# Side-chain changes in a minibinder against a bacterial DUF4303 protein

A tryptophan in a loop near the target's C-terminus is the most distinctive residue of this binding site. The target is a bacterial DUF4303 domain-containing protein, possibly one domain of a longer chain, and the binder is a helical 93-residue miniprotein. Every structure and binding outcome here comes from computation, not measurement.

Target sequence: MDTNFNAALYQEEMLSLVNTAIKKLKAEHPDYTVFTISLTTDFASGVSAVHFDSRASSERYLKNEAEQYQKYLQAGNLSMAEMYAPTGEIRITNPADFELPFYAEIQNESFSLNFEEEQEDEDSELEDEASCVYWEEATPILKQVAAVAYRTAKSELNVDTEAFEVSYNGPEDWYYPLEK

Starting binder: MFDFAMMFFLLMKLDKLMSFANGDNEELKENLEELLEDIKEEAEEVIEEIEEELEEIEDEEEYEKLEKRYERAREKLLKELEEAEEKIDSFGQ

Structure prediction before any mutation:
């Protein structure tokens, strides 16, 4: 067990996951119009997933936040209002709030979460450094897979004609939009 | 059914919660404490479910592989929950 991250296998796993997610959505929800796709990897649990959201779901969420914002603002509770403050964004970005979170998922085999010399994790700084190394390898691959997901979804699914977006996570944020 | 994805889901919710942990408002602090407690309860349920499923695995090699993955995921989740609690406790200091 000399390497902790297999870049070629990770790419294969993530491309397969994207294809599985798109085929599943097409079969189970043929009329679904995709507003946002998010691709995520968590190195702690060894899970990668694809999440889908619709414009209607995203706008409903933002409308509810705006209503809470006005409620607290009118009550003079500025700190609570700030929890719901509008960002000016047209979509929600945290996949946990999506309509179809974890729509397809895998347990990755491309990386190891254990160091052979550890029985219990008493040194969390070493773990954090290993995760940073994994992200250096994974981020460019995940960005490439996101580009494939964008093109494949446009070809095979109903997507939002004005603002369809694919995003991916990274070490510091759950949301990095694929650039045009 | 192994619910490692639910542990990942809870990390996403926790990260969103911690994005609000700024300022010195006592009512905001109380709301964050309630939301954190909800996440802790969900975490306890997921941990219990996974541990029950692990006990039913007959294949020793499969058990050892999944137990190690579970221990890593649980440790991360519990560490993040502890850090969140400490940050909220120091809120307004």
């Amino acid at each position: 067990m000399d390497t902790n991250f297999n870049a070629a296998l990770y790419q294969e796993e993530m491309l397969s996951l994207v294809n599985t997610a798109i085929k599943k959505l097409k079969a189970e929800h043929p009329d679904y119009t995709v507003f946002t796709i998010s691709l995520t990897t968590d190195f702690a649990s060894g899970v990668s997933a694809v999440h889908f959201d619709s414009r209607a779901s995203s706008e409903r969420y933002l409308k509810n936040e705006a209503e809470q914002y006005q409620k607290y603002l009118q009550a003079g509770n500025l700190s609570m209002a700030e929890m719901y403050a509008p960002t000016g964004e047209i979509r929600i970005t945290n996949p946990a709030d999506f309509e179809l979170p974890f729509y397809a998922e895998i347990q990755n085999e491309s990386f190891s979460l254990n160091f052979e010399e550890e029985q219990e994790d008493e040194d969390s700084e070493l773990e954090d450094e290993a995760s940073c190394v994994y992200w250096e390898e994974a981020t460019p691959i995940l960005k490439q897979v996101a580009a494939v997901a964008y093109r494949t979804a446009k070809s095979e699914l109903n997507v939002d004609t004005e603002a369809f977006e694919v995003s991916y996570n990274g070490p510091e944020d759950w949301y990095y939009p694929l650039e045009k | 059914m192994f619910d490692f994805a639910m542990m990942f889901f809870l990390l996403m919710k926790l990260d969103k919660l911690m994005s609000f942990a700024n300022g010195d408002n006592e009512e905001l602090k109380e709301n964050l404490e309630e939301l954190l407690e909800d996440i802790k309860e969900e975490a306890e349920e997921v941990i219990e479910e996974i541990e029950e499923e692990l006990e039913e695995i007959e294949d020793e090699e499969e058990y050892e592989k999944l137990e190690k993955r579970y221990e890593r995921a649980r440790e991360k989740l519990l560490k993040e929950l502890e850090e969140a609690e400490e940050k909220i406790d120091s809120f307004g200091q």

Binder helix 1 lies across target T40, F102 and that tryptophan, W174. The following loop meets target S79, M80 and M83, while helix 3 runs past target A44 and S45. Each round alters the current lead, which is initially the starting binder.

## Round 1: F8W+R72Q

After F8W+R72Q, predicted affinity is reduced. In helix 1, W8 gains a hydrogen bond to target D42 but loses the phenylalanine's contacts with T41 and V47. In helix 3, the neutral Q72 gives up a salt bridge to target E127 and contact with A44. Either loss could be responsible, and the pair is dropped.

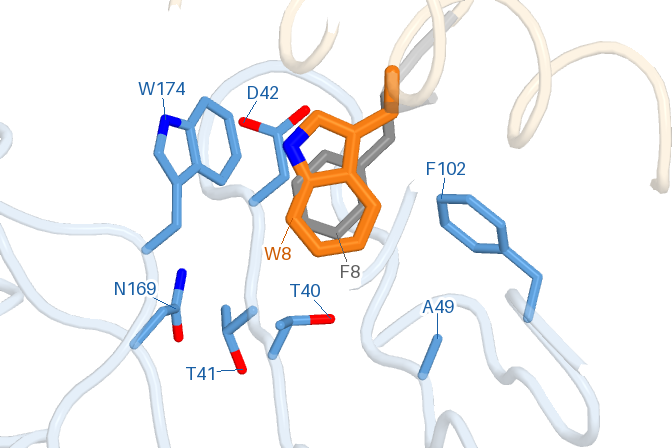
F8W near target T40, D42, F102 and W174, with the old side chain gray, the new one orange and target residues blue. Each close-up shows one of several predicted models, with close polar atoms joined by dashes; only those that persist from model to model count as bonds in the text.

## Round 2: L11I+D15R

With L11I+D15R, both in helix 1, modelled binding goes down. L11 only grazes target D42 and W174, and I11 has no steady partner. R15 still rests against W174 but lacks the aspartate's hydrogen bond, plausibly because arginine cannot accept one from the indole NH. Neither change is kept.

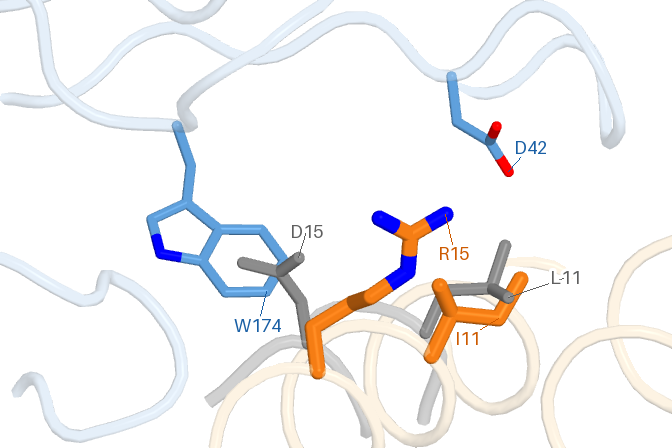
L11I and D15R beside target D42 and W174.

## Round 3: F20Y+L66K

The F20Y+L66K variant is predicted to associate about as readily as the current lead. F20, in helix 1, lies against target M83, whereas the more polar Y20 just brushes E82. Position 66, in helix 3, scarcely reaches target Q107 with either side chain. The lead stays as it is.

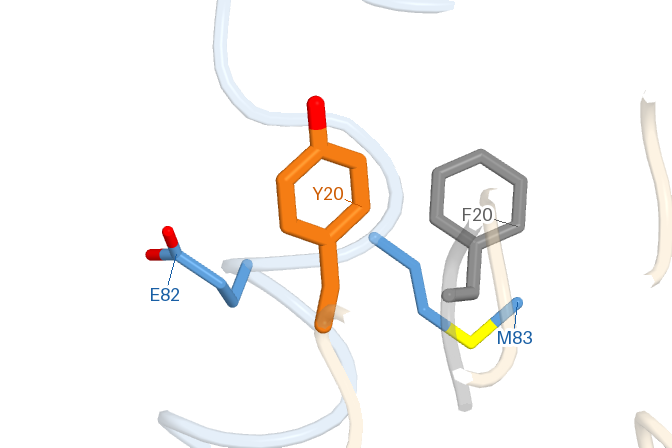
F20Y with target E82 and M83.

## Round 4: D15S

The D15S variant is improved in computed binding and becomes the current lead. Serine keeps both the hydrogen bond and the contact with target W174, so the contacts do not explain the gain. Removing a negative charge near an acidic target may help.

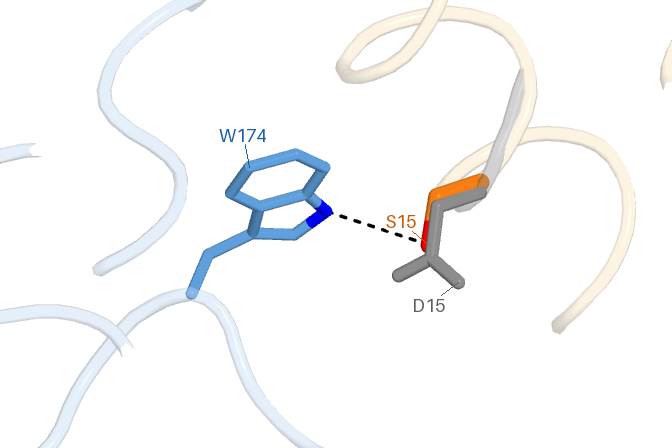
D15S next to target W174.

## Round 5: F4Y

With F4Y, binding is expected to decrease. The helix 1 ring leaves target Q107 for S45 and V47, while binder R69 and R72 lose contact with target S45 and A44, respectively. The added hydroxyl forms no hydrogen bond, and the shifted ring may disturb helix 3. F4 is retained.

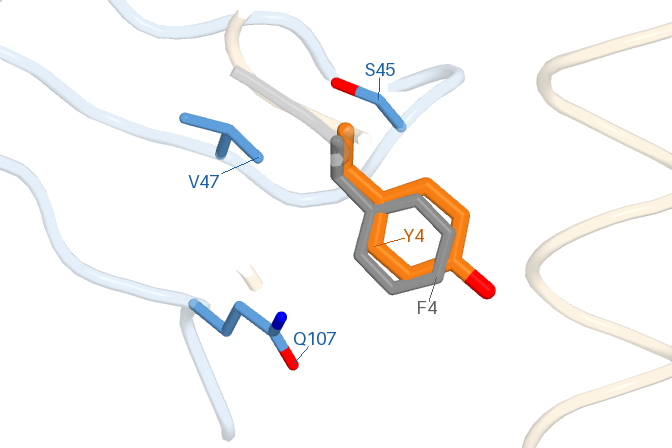
F4Y among target S45, V47 and Q107.

## Round 6: F2S

F2S strengthens predicted binding and is carried forward. In the N-terminal loop, F2 makes only glancing contact with target Q107. S2 hydrogen-bonds to target E105 through both backbone and side chain, and binder M1 settles against target F102. This anchoring apparently outweighs the loss of binder F4's contact with Q107.

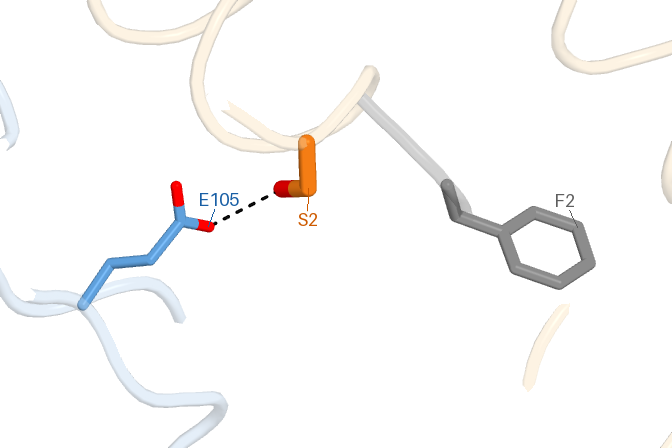
F2S at target E105, with the old binder superposed on the new pose.

## Round 7: M1I+R69Y

After M1I+R69Y, computed affinity is essentially unchanged. I1 covers target F102 as methionine does. In helix 3, Y69 trades arginine's hydrogen bond to the target G46 backbone for one to the F111 backbone, and lies along S45, G46 and F111 instead of L113. The exchange seems even and is not adopted.

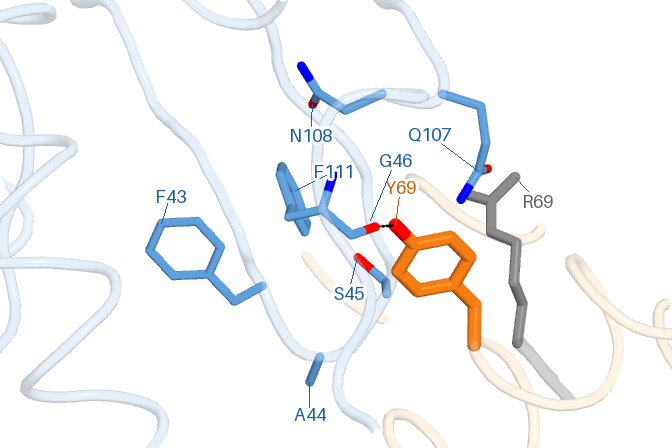
R69Y near target S45, G46 and F111.

## Round 8: F8N+R69N

With F8N+R69N, predicted binding goes up, and this variant takes the lead. N8 keeps only target D42 and F102 from the phenylalanine's broad footprint. N69 leaves target G46 and L113, touches S45 and hydrogen-bonds to Q107. Binder S15 also loses its hold on target W174. The contacts do not readily explain the gain, although a small amide may suit the charged D42 better than a ring does.

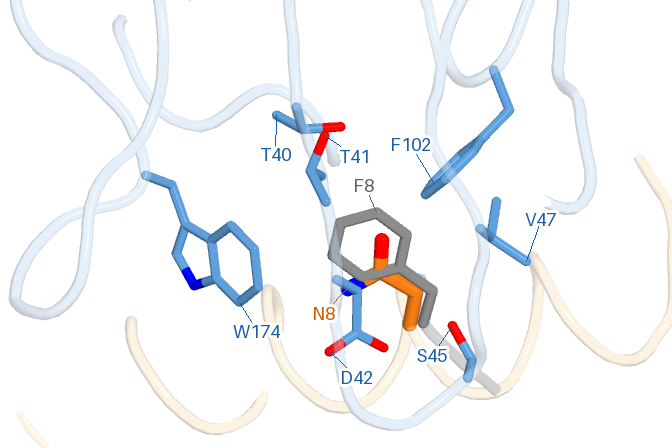
F8N with target T40, D42, V47, F102 and W174.

## Round 9: E27G+L28I

The E27G+L28I variant is modelled as associating more readily, and both changes are kept. In the loop after helix 1, G27 surrenders a hydrogen bond to target N77 and most of its contact with M80. I28, however, spans target S79, M80 and M83, where leucine reaches only M83. Binder N25 gains a hydrogen bond to the target S79 backbone, and binder N8 now meets W174. A flexible glycine and a branched hydrophobe may seat the loop better, though their effects cannot be separated.

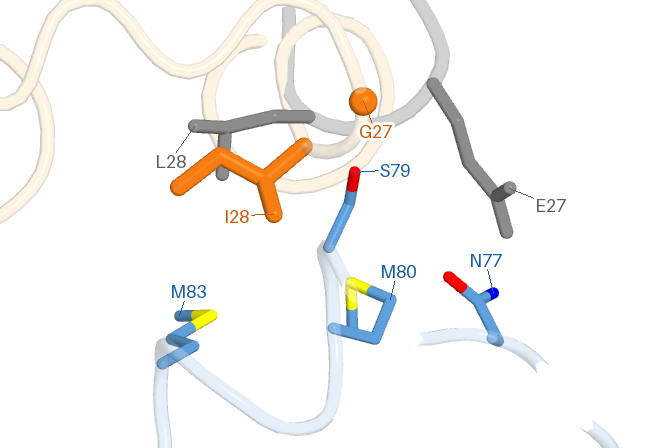
E27G and L28I beside target N77, S79, M80 and M83.

## Round 10: A5P

The A5P variant is impaired in predicted binding. P5 keeps alanine's contact with target F102 and adds E105, but binder S2 loses its backbone hydrogen bond to E105. Proline's rigid ring, early in helix 1, probably displaces that anchor. A5 stays.

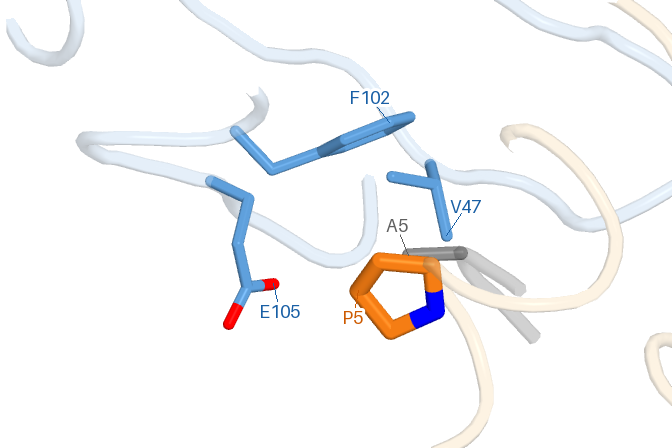
A5P near target V47, F102 and E105.

## Round 11: N69R

With N69R, binding is expected to stay level. The restored arginine keeps the hydrogen bond to target Q107 and adds others to the G46 and N108 backbone, while binder R72 loses its bonds to the target F43 and A44 backbone. N69 is retained. This neutral reversal suggests that F8N accounts for the gain in round 8, although the background now differs.

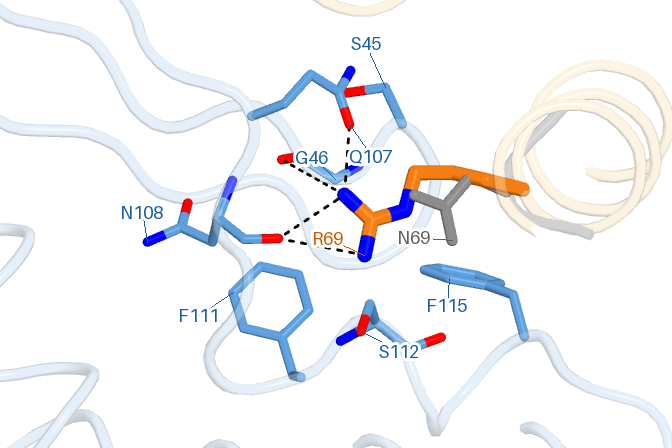
N69R near target S45, G46, Q107 and N108.

## Round 12: N8F+F20K

N8F+F20K greatly weakens modelled binding and is discarded. The binder shifts on the target, with F8 touching A44 in place of D42, F102 and W174. K20 only skims target E82 and M83, and binder S2 loses its backbone bond to target E105. Earlier leads accommodate F8, so the ring alone may not be to blame; a charge facing M83 could also contribute.

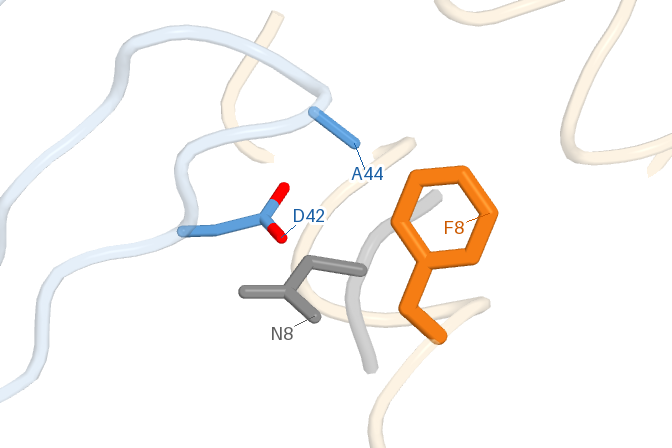
N8F with target D42 and A44, the old binder superposed on the new pose.

## Round 13: M12F+E75K

After M12F+E75K, predicted affinity is about the same. In helix 1, F12 preserves methionine's contacts with target T40, P95, F102 and W174 and its backbone hydrogen bond to N94, but loses A96. In helix 3, K75 turns a like-charge approach to target E127 into a salt bridge. The effects may be small or may cancel, and neither change is adopted.

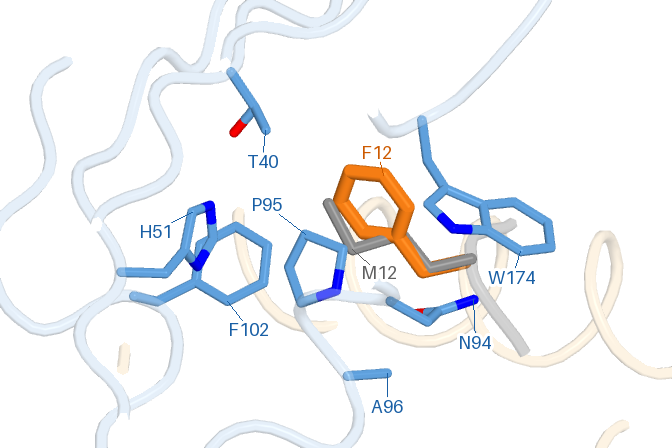
M12F among target T40, N94, P95, A96, F102 and W174.

## Round 14: M12W

With M12W, computed binding goes down sharply. W12 reaches target H51 but loses W174 and the backbone hydrogen bond to N94. Binder N8 also parts from W174, and binder N25 loses contacts with target S79. The indole is probably too large for a pocket that accepts methionine and, apparently, phenylalanine. M12 remains.

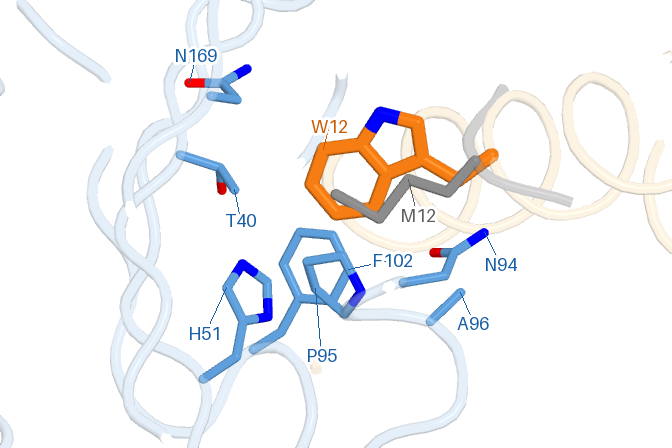
M12W among target T40, H51, N94, P95, A96 and F102.

## Round 15: L11Y+K16R

The L11Y+K16R variant is predicted to associate less readily and is set aside. In helix 1, R16 reproduces lysine's hydrogen bond to target Y61 and salt bridge to D97. Y11 leans on target W174, which binder N8 no longer touches. Crowding there is possible, but the contacts do not single out either change.

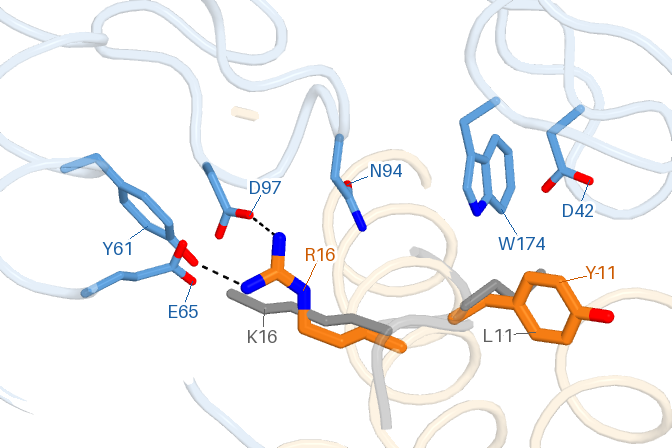
L11Y and K16R with target Y61, D97 and W174.

## Round 16: I28W

The I28W variant is unchanged in predicted binding. In the loop, W28 keeps target M83, exchanges M80 for E82 and hydrogen-bonds to the S79 backbone, while binder N25 loses its own bond to that backbone. One interaction seems simply to replace another, and I28 stays.

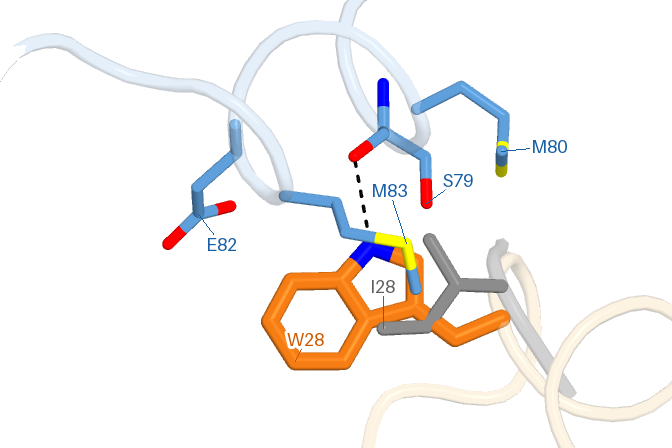
I28W beside target S79, M80, E82 and M83.

## The final design

The best design overall is the lead from round 9, carrying F2S+F8N+D15S+E27G+L28I+R69N. It is predicted to bind far better than the starting binder, and its modelled interface is confident.

Final binder: MSDFAMMNFLLMKLSKLMSFANGDNEGIKENLEELLEDIKEEAEEVIEEIEEELEEIEDEEEYEKLEKNYERAREKLLKELEEAEEKIDSFGQ

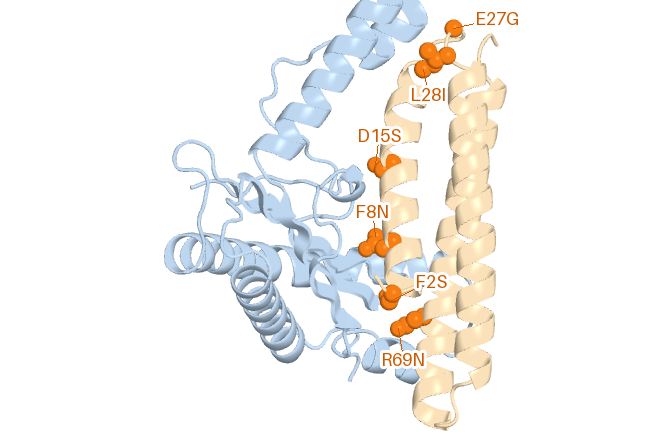
The final complex, with the target pale blue, the binder pale orange and side chains that differ from the start as orange spheres.

## What this target wants

The predictions favor a medium-sized hydrophobe at binder position 12, in the pocket formed by target T40, P95, A96, F102 and W174, with binder A5 and F9 also covering F102. Around this core they favor small polar residues: serine at 2 for target E105, serine at 15, and probably asparagine at 8 beside target D42. Binder K16 supplies a positive charge for target D97.

At the target's M80 and M83 patch, the favored arrangement is hydrophobes at binder 20 and 28, with glycine at 27. On helix 3, binder K65 and K76 pair with target E109 and D42, R72 bonds to the target backbone, and position 69 appears tolerant.

The predictions argue against tryptophan at 12, proline at 5 and tyrosine at 4. They also disfavor F8W+R72Q, L11I+D15R, L11Y+K16R and especially N8F+F20K, though only as pairs. Extra bulk or added contacts alone do not reliably improve predicted binding.